# Mutations in an antibody Fv directed at ribosomal protein uL29

The target was uL29, a protein of the large ribosomal subunit of Buchnera aphidicola.

Target sequence: MHNITQYDTSKQDLKKKLLELLQEQLNMRLQLASGKLKKTHIMKKIRKEIARIKTVLTDRINNT

Starting Fv: VH: QVELVQSGAEVKKPGESLKISCKGSGYTFTLYWIGWVRQAPGKGLEWMGEIIPADSDIEYSPSFQGQVTISADKSISTAYLQWSSLKASDTAMYYCARKQSFLKPLDYWGQGTLVTVSS VL: DIALTQPASVSGSPGQSITISCTGTSSDVGGGNSLSWYQQHPGKAPKLMIYEYDKRDSGVSNRFSGSKSGNTASLTISGLQAEDEADYYCSSFNYYLLISVFGGGTKLTVL

Folding the sequences together gives this model.
Amino acid sequence: MHNITQYDTSKQDLKKKLLELLQEQLNMRLQLASGKLKKTHIMKKIRKEIARIKTVLTDRINNT
Amino acid sequence: QVELVQSGAEVKKPGESLKISCKGSGYTFTLYWIGWVRQAPGKGLEWMGEIIPADSDIEYSPSFQGQVTISADKSISTAYLQWSSLKASDTAMYYCARKQSFLKPLDYWGQGTLVTVSS
Amino acid sequence: DIALTQPASVSGSPGQSITISCTGTSSDVGGGNSLSWYQQHPGKAPKLMIYEYDKRDSGVSNRFSGSKSGNTASLTISGLQAEDEADYYCSSFNYYLLISVFGGGTKLTVL
């Protein structure tokens, strides 16, 4: 039963990366709100990175 | 275990083309930015640019925009740095390195590829 | 053309503390930026030591610390050891321009 641990570990790693990116997204929003940062390409880049991870996690639904 | 393995040293003449490679393993290759860093002999580090292989989004240093091409082939987990016409001033060590995320610095580095351009 | 200015060299004796500075040519070191420190031994690839001004990368000795004041970031190495002899680079990632730059590098000699 056998090989499920490797698949679960890889999924857990991606979820950890997603949570870290969501934290960074919040930090950038706070910098925008405080006036330290103008809204720029960085918010789009962060959103795209989050979307890329979510796409890979969705593709793994096929293994359920 | 994250590992970046670069192609071997190159000896070239001015005007020749060159494409060097950086193969990533031990992680989900498409989801991590790969940066390229130049170091001329006895000189400091210079950031050249970076790519995310998932959709080939690229950022170039203004100093290298139009001088090199950064690309990736996600089917073989490999990033590339390419010149169409080498100059003697391109003689340097070239490193690839991975970012943990777009906002994080370069945490894993390849071993480097020495490029020597001379007549 | 250097956006980040470092001293060319610094030196210290074993057991002492030394500080390496990294000064931006604009106000971006202290805001709108992320800043990291890398160590490079001769013939080796650089190694990430400090990120986000003052956070140590995993496995980096607590003898290494980072700080900032105004437009200057600093790397401090306490309890200097022979193995700390290397080149040290600061690097800035600009959140607005989405580009990175390295400082010119500082050669640390342990006497």
């Amino acid at each position: 039963m056998h090989n499920i641990t490797q698949y679960d570990t890889s999924k857990q790693d991606l979820k950890k990366k997603l949570l870290e990116l969501l934290q960074e997204q919040l930090n950038m929003r706070l910098q925008l709100a405080s006036g330290k940062l103008k809204k720029t390409h960085i918010m789009k880049k962060i959103r795209k990175e989050i979307a890329r991870i979510k796409t890979v996690l969705t593709d793994r639904i096929n293994n359920t | 275990q994250v590992e970046l393995v670069q192609s071997g040293a190159e000896v070239k003449k001015p005007g020749e083309s060159l494409k060097i490679s950086c193969k990533g393993s031990g992680y989900t290759f498409t989801l991590y930015w790969i940066g390229w860093v130049r170091q001329a002999p006895g000189k400091g580090l210079e950031w050249m640019g970076e790519i995310i292989p998932a959709d080939s989004d690229i950022e170039y240093s203004p100093s290298f925009q139009g001088q090199v091409t950064i690309s990736a082939d996600k089917s073989i987990s490999t990033a590339y740095l390419q010149w169409s016409s080498l100059k003697a001033s391109d003689t340097a060590m070239y490193y690839c390195a991975r970012k943990q995320s777009f906002l994080k610095p370069l945490d894993y580095w390849g071993q480097g590829t020495l490029v020597t351009v001379s007549s | 053309d250097i956006a980040l200015t470092q001293p060319a060299s610094v030196s210290g004796s074993p057991g002492q503390s030394i500080t390496i500075s990294c000064t931006g040519t604009s106000s971006d070191v202290g805001g709108g930026n992320s800043l990291s420190w890398y160590q490079q031994h001769p013939g080796k690839a650089p190694k990430l030591m400090i990120y986000e001004y003052d956070k140590r990368d995993s496995g980096v000795s607590n003898r290494f610390s980072g700080s900032k004041s105004g437009n200057t970031a600093s790397l401090t190495i306490s309890g200097l050891q022979a193995e700390d002899e290397a080149d040290y680079y600061c690097s800035s990632f600009n959140y607005y321009l989405l580009i990175s730059v390295f400082g010119g590098g500082t050669k640390l000699t342990v006497l």

The site was mostly helical, mixing charged residues such as E24, K45, E49 and R52 with nonpolar ones such as M28, I42 and V56, and included a loop from K36 to K39. Antibody residues are marked VH or VL and numbered sequentially along each chain; unmarked residues belong to the target.

All structures and binding outcomes were computed predictions, and none came from an experiment. Each design was built on and compared with the template, the best design up to that point.

## CDR-H2 and the surface around R52

The first design changed D to Q at VH position 55, where the aspartate formed salt bridges with K48 and R52. Of the two, the template was the better predicted binder. The glutamine could not be placed reliably, but losing a negative charge beside two basic residues was the likely cost.

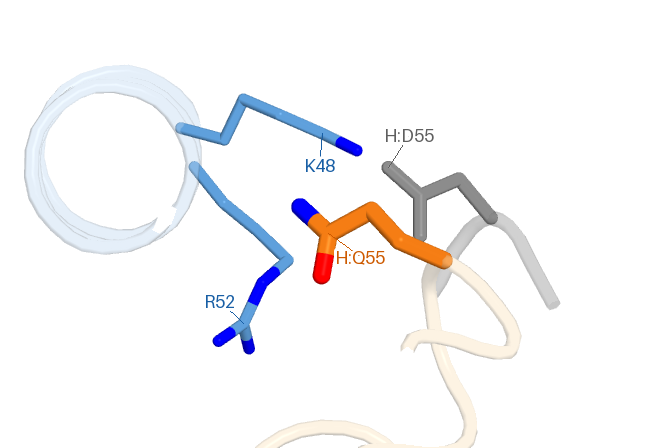
D to Q at VH position 55 near K48 and R52, with the old side chain gray, the new one orange and target residues blue. Dashes in these pictures mark polar contacts in a single prediction; the text goes by what most predictions agree on, which may be fewer bonds.

A to F at VH position 54 replaced an alanine that only grazed R52. With this mutation, predicted affinity rose, and the design became the template. The ring lay against R52, T55 and V56, the pose shifted, and VH T28 gained a hydrogen bond to R60. Phenylalanine probably covered surface beyond the reach of alanine.

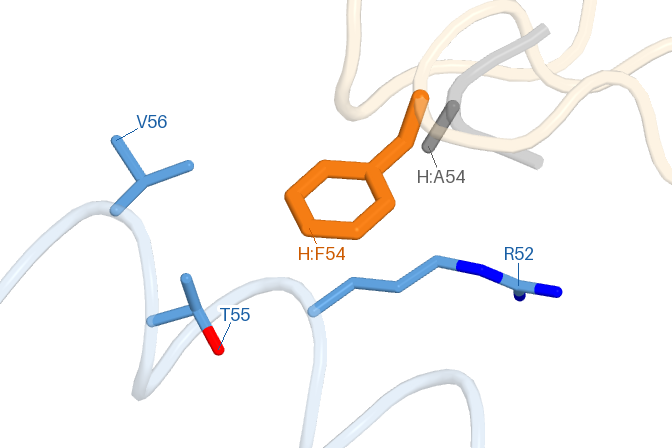
A to F at VH position 54, with R52, T55 and V56.

## The VH loops along the helices

F to E at VH position 102, in CDR-H3, removed a ring that contacted I42, K45, I46 and E49. Modelled binding deteriorated. The glutamate made a backbone hydrogen bond to E49 but brought its own negative charge close to that residue, a repulsion that may have outweighed contacts gained elsewhere.

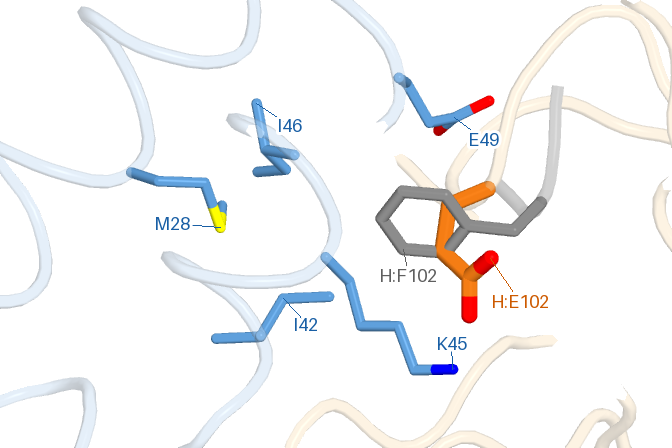
F to E at VH position 102, with M28, I42, K45, I46 and E49.

In CDR-H1, L to F at VH position 31 altered a leucine that sat among L14, R52, I53 and V56 and made a backbone hydrogen bond to K17. The variant was expected to lose affinity. Phenylalanine touched the same residues but lacked that bond, although VH Y32 gained one to D13. The larger ring perhaps fitted this patch less well.

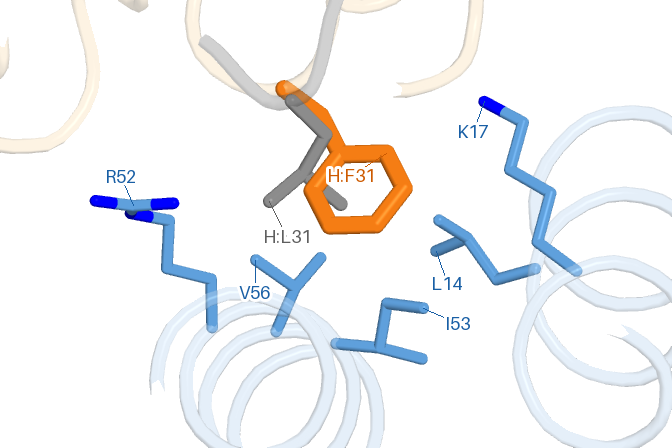
L to F at VH position 31, with L14, K17, R52, I53 and V56.

The next design paired L to F at VH position 31 with F to V at VH position 54, whose ring covered R52, T55 and V56. The template was by far the better predicted binder. VH F31 kept the K17 bond but lost I53, VH V54 reached only R52, and the bond from VH T28 to R60 disappeared. The loss exceeded that from VH F31 alone, again suggesting that a large side chain mattered at VH position 54.

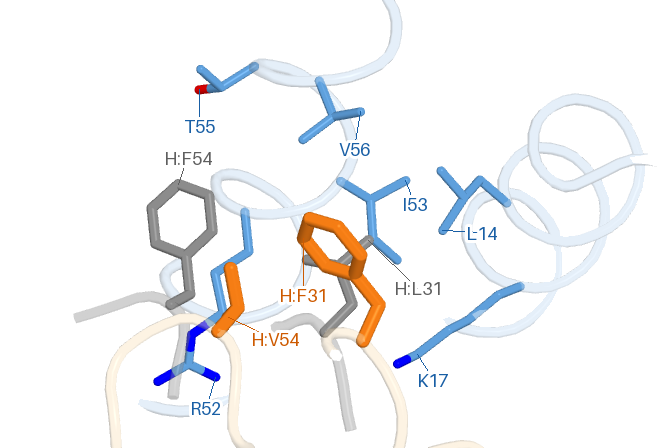
L to F at VH position 31 and F to V at VH position 54, with L14, K17, R52, I53, T55 and V56.

D to R at VH position 55 reversed the charge of a residue salt-bridged to R52. Predicted affinity fell sharply. The placement of the arginine was uncertain, but repulsion from nearby basic residues would explain why it cost more than neutral glutamine had.

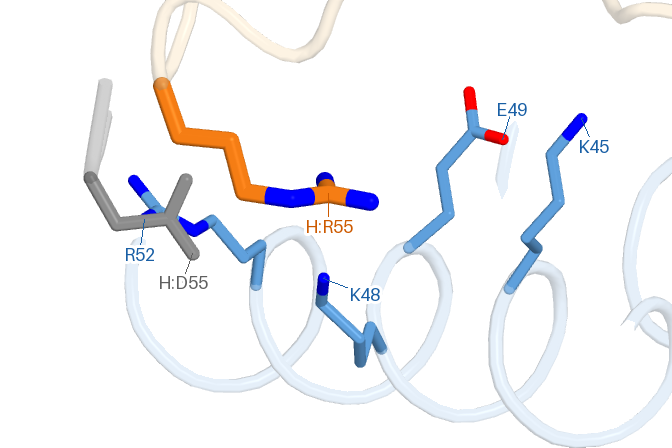
D to R at VH position 55, with K45, K48, E49 and R52.

## CDR-L3 and CDR-H3 around K39 and I42

Y to H at VL position 96 exchanged a tyrosine that rested against K39. Binding was predicted to persist largely unchanged, and the template was kept. Histidine made no stable contact with the target, implying that the tyrosine had contributed little.

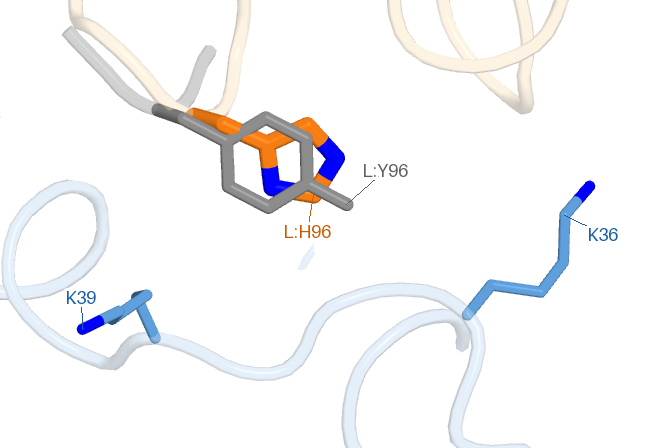
Y to H at VL position 96, with K36 and K39.

Y to D at VL position 96 replaced the same tyrosine beside K39. This variant was expected to gain affinity and became the template. The aspartate contacted L37, K38 and K39 and hydrogen-bonded to the backbone of both lysines. A short carboxylate plausibly suited this basic loop better than either ring. Elsewhere, VH D57 regained a salt bridge to K45, while VH L31 lost its K17 bond and VH F102 lost contact with I42 and I46.

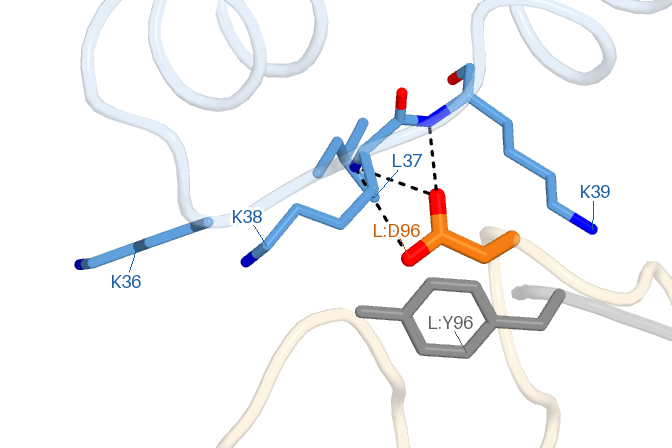
Y to D at VL position 96, with K36, L37, K38 and K39.

F to V at VH position 102 shrank a residue that lay against K45 and E49, with a backbone hydrogen bond to the latter. Neither design was the clearly better predicted binder, so the template stayed. Valine preserved those interactions and added I46, suggesting that a smaller nonpolar group could stand in for the ring.

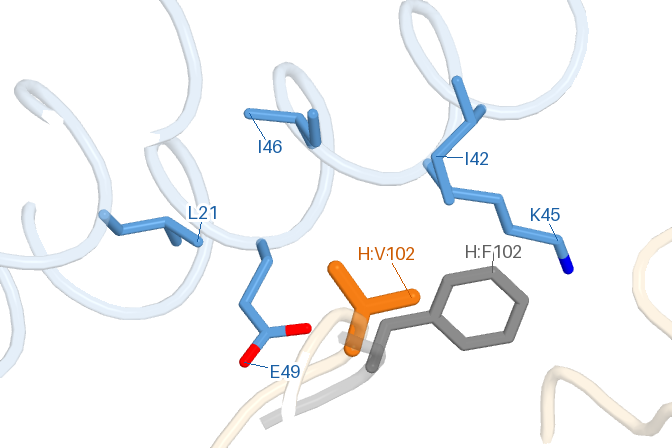
F to V at VH position 102, with L21, I42, K45, I46 and E49.

L to G at VL position 98 removed a side chain nestled against H41, I42 and K45. Computed affinity fell. Glycine only brushed I42, and the salt bridge from VH D57 to K45 was lost. Reduced nonpolar contact, and perhaps a more flexible loop, could account for the decline.

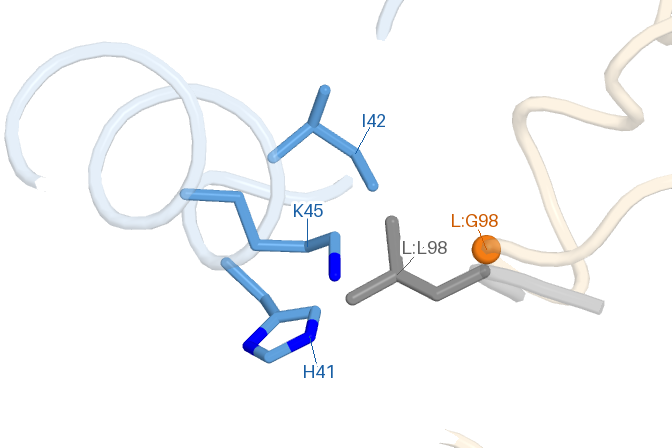
L to G at VL position 98, with H41, I42 and K45.

## CDR-H1 and CDR-H3 near L14 and E24

T to P at VH position 28 replaced a threonine hydrogen-bonded to R60. Modelled binding remained about the same, and the mutation was not kept. Proline gave up the bond and scarcely reached L14, so the link to R60 appeared dispensable.

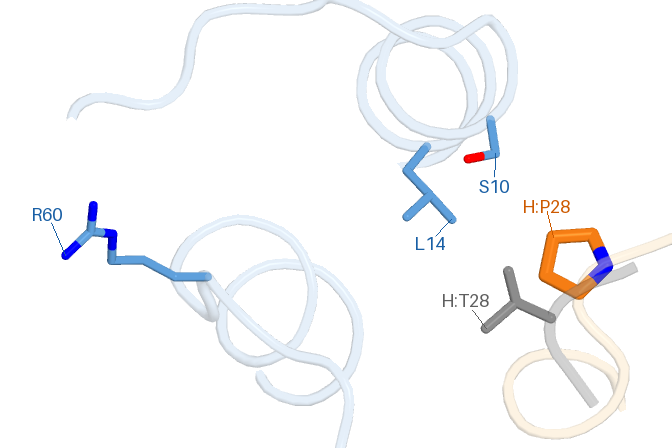
T to P at VH position 28, with S10, L14 and R60.

One design combined T to A at VH position 30, which had no stable target contact, with S to T at VH position 101, which lightly touched K17, L21 and E49. It was predicted to gain affinity, and both mutations were carried forward. VH A30 still made no lasting contact, whereas VH T101 settled against L21 and E24 and hydrogen-bonded to E24. VH L31 also recovered its K17 bond. Threonine, which adds a methyl group while keeping a hydroxyl, seemed the likelier contributor, but neither mutation was tested alone.

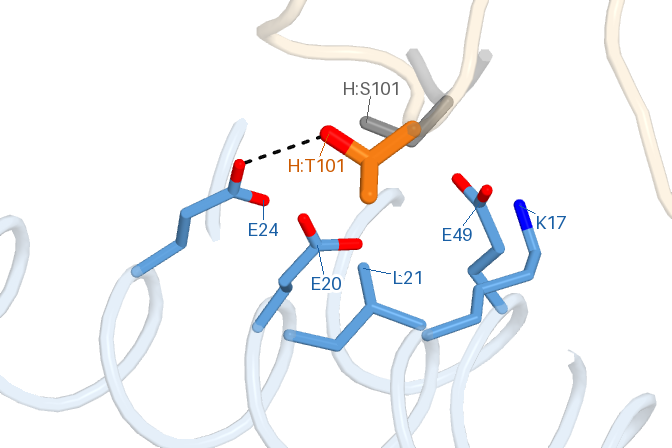
S to T at VH position 101, with K17, E20, L21, E24 and E49.

## The surface around K45, I42 and M28

E to P at VH position 59 replaced a glutamate that lay along K45 and formed a salt bridge with it. The template was much the better predicted binder. Proline hardly met K45, and VH D57 also lost its bridge to that lysine. Stripping K45 of both acidic partners probably drove the loss, though proline may also have strained the backbone.

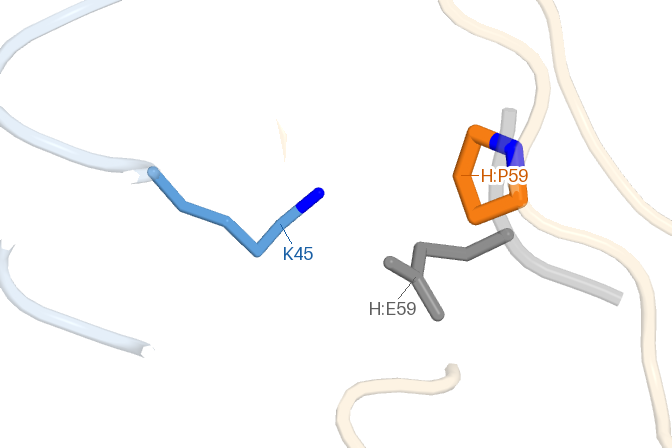
E to P at VH position 59, with K45.

F to W at VH position 102 enlarged a residue that touched I42 and K45 and made a backbone hydrogen bond to E49. With tryptophan introduced, predicted affinity fell. The contacts were unchanged and did not explain the result.

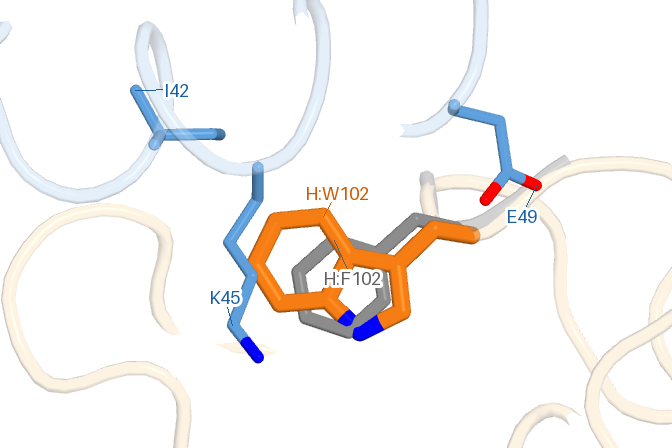
F to W at VH position 102, with I42, K45 and E49.

Y to N at VL position 95 exchanged a tyrosine in contact with M28 and I42. Binding was predicted to hold roughly steady, and the template was retained. Asparagine reached both residues, while VL G32 gained a backbone hydrogen bond to Q31 and VH L103 lost contact with M28. The ring seemed unnecessary here.

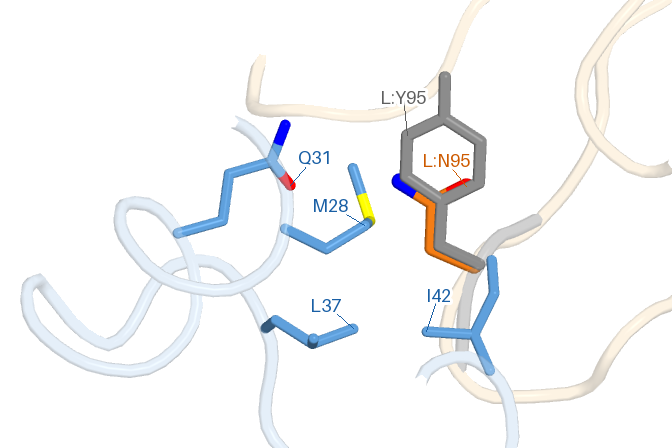
Y to N at VL position 95, with M28, Q31, L37 and I42.

## The whole interface

The best design carried VH A30, VH F54, VH T101 and VL D96. It was predicted to bind far better than the starting Fv, with a confidently modelled interface.

Final Fv: VH: QVELVQSGAEVKKPGESLKISCKGSGYTFALYWIGWVRQAPGKGLEWMGEIIPFDSDIEYSPSFQGQVTISADKSISTAYLQWSSLKASDTAMYYCARKQTFLKPLDYWGQGTLVTVSS VL: DIALTQPASVSGSPGQSITISCTGTSSDVGGGNSLSWYQQHPGKAPKLMIYEYDKRDSGVSNRFSGSKSGNTASLTISGLQAEDEADYYCSSFNYDLLISVFGGGTKLTVL

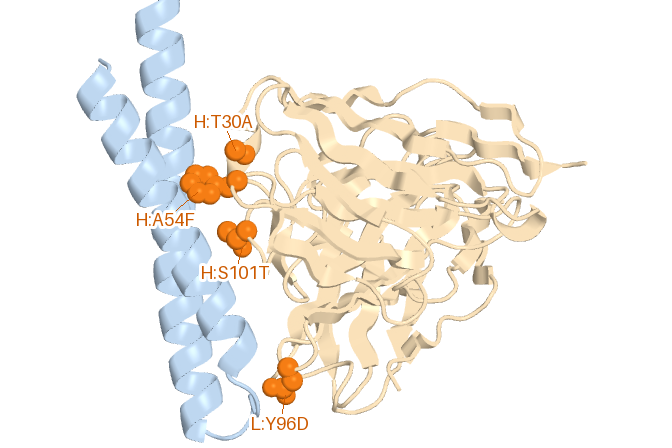
The final complex, with the target pale blue, the Fv pale orange and side chains that differ from the start as orange spheres.

The predictions favored acidic residues facing the target's basic surfaces: VH D55 at R52, VH E59 at K45 and VL D96 at the backbone of K38 and K39. They also favored nonpolar side chains of suitable size, with phenylalanine at VH position 54, leucine at VH position 31 and VL position 98, and phenylalanine or valine at VH position 102. VH T101, beside L21 and E24, was favored in combination with VH A30. VH W33, VH D57, VH L103 and VH K104 also lined the interface but were never varied, while VH position 28 and VL position 95 tolerated the substitutions tried.

The predictions argued against removing the negative charge at VH position 55 or 59, placing an acid beside E49, shrinking VH F54 or VL L98, and enlarging VH L31 or VH F102.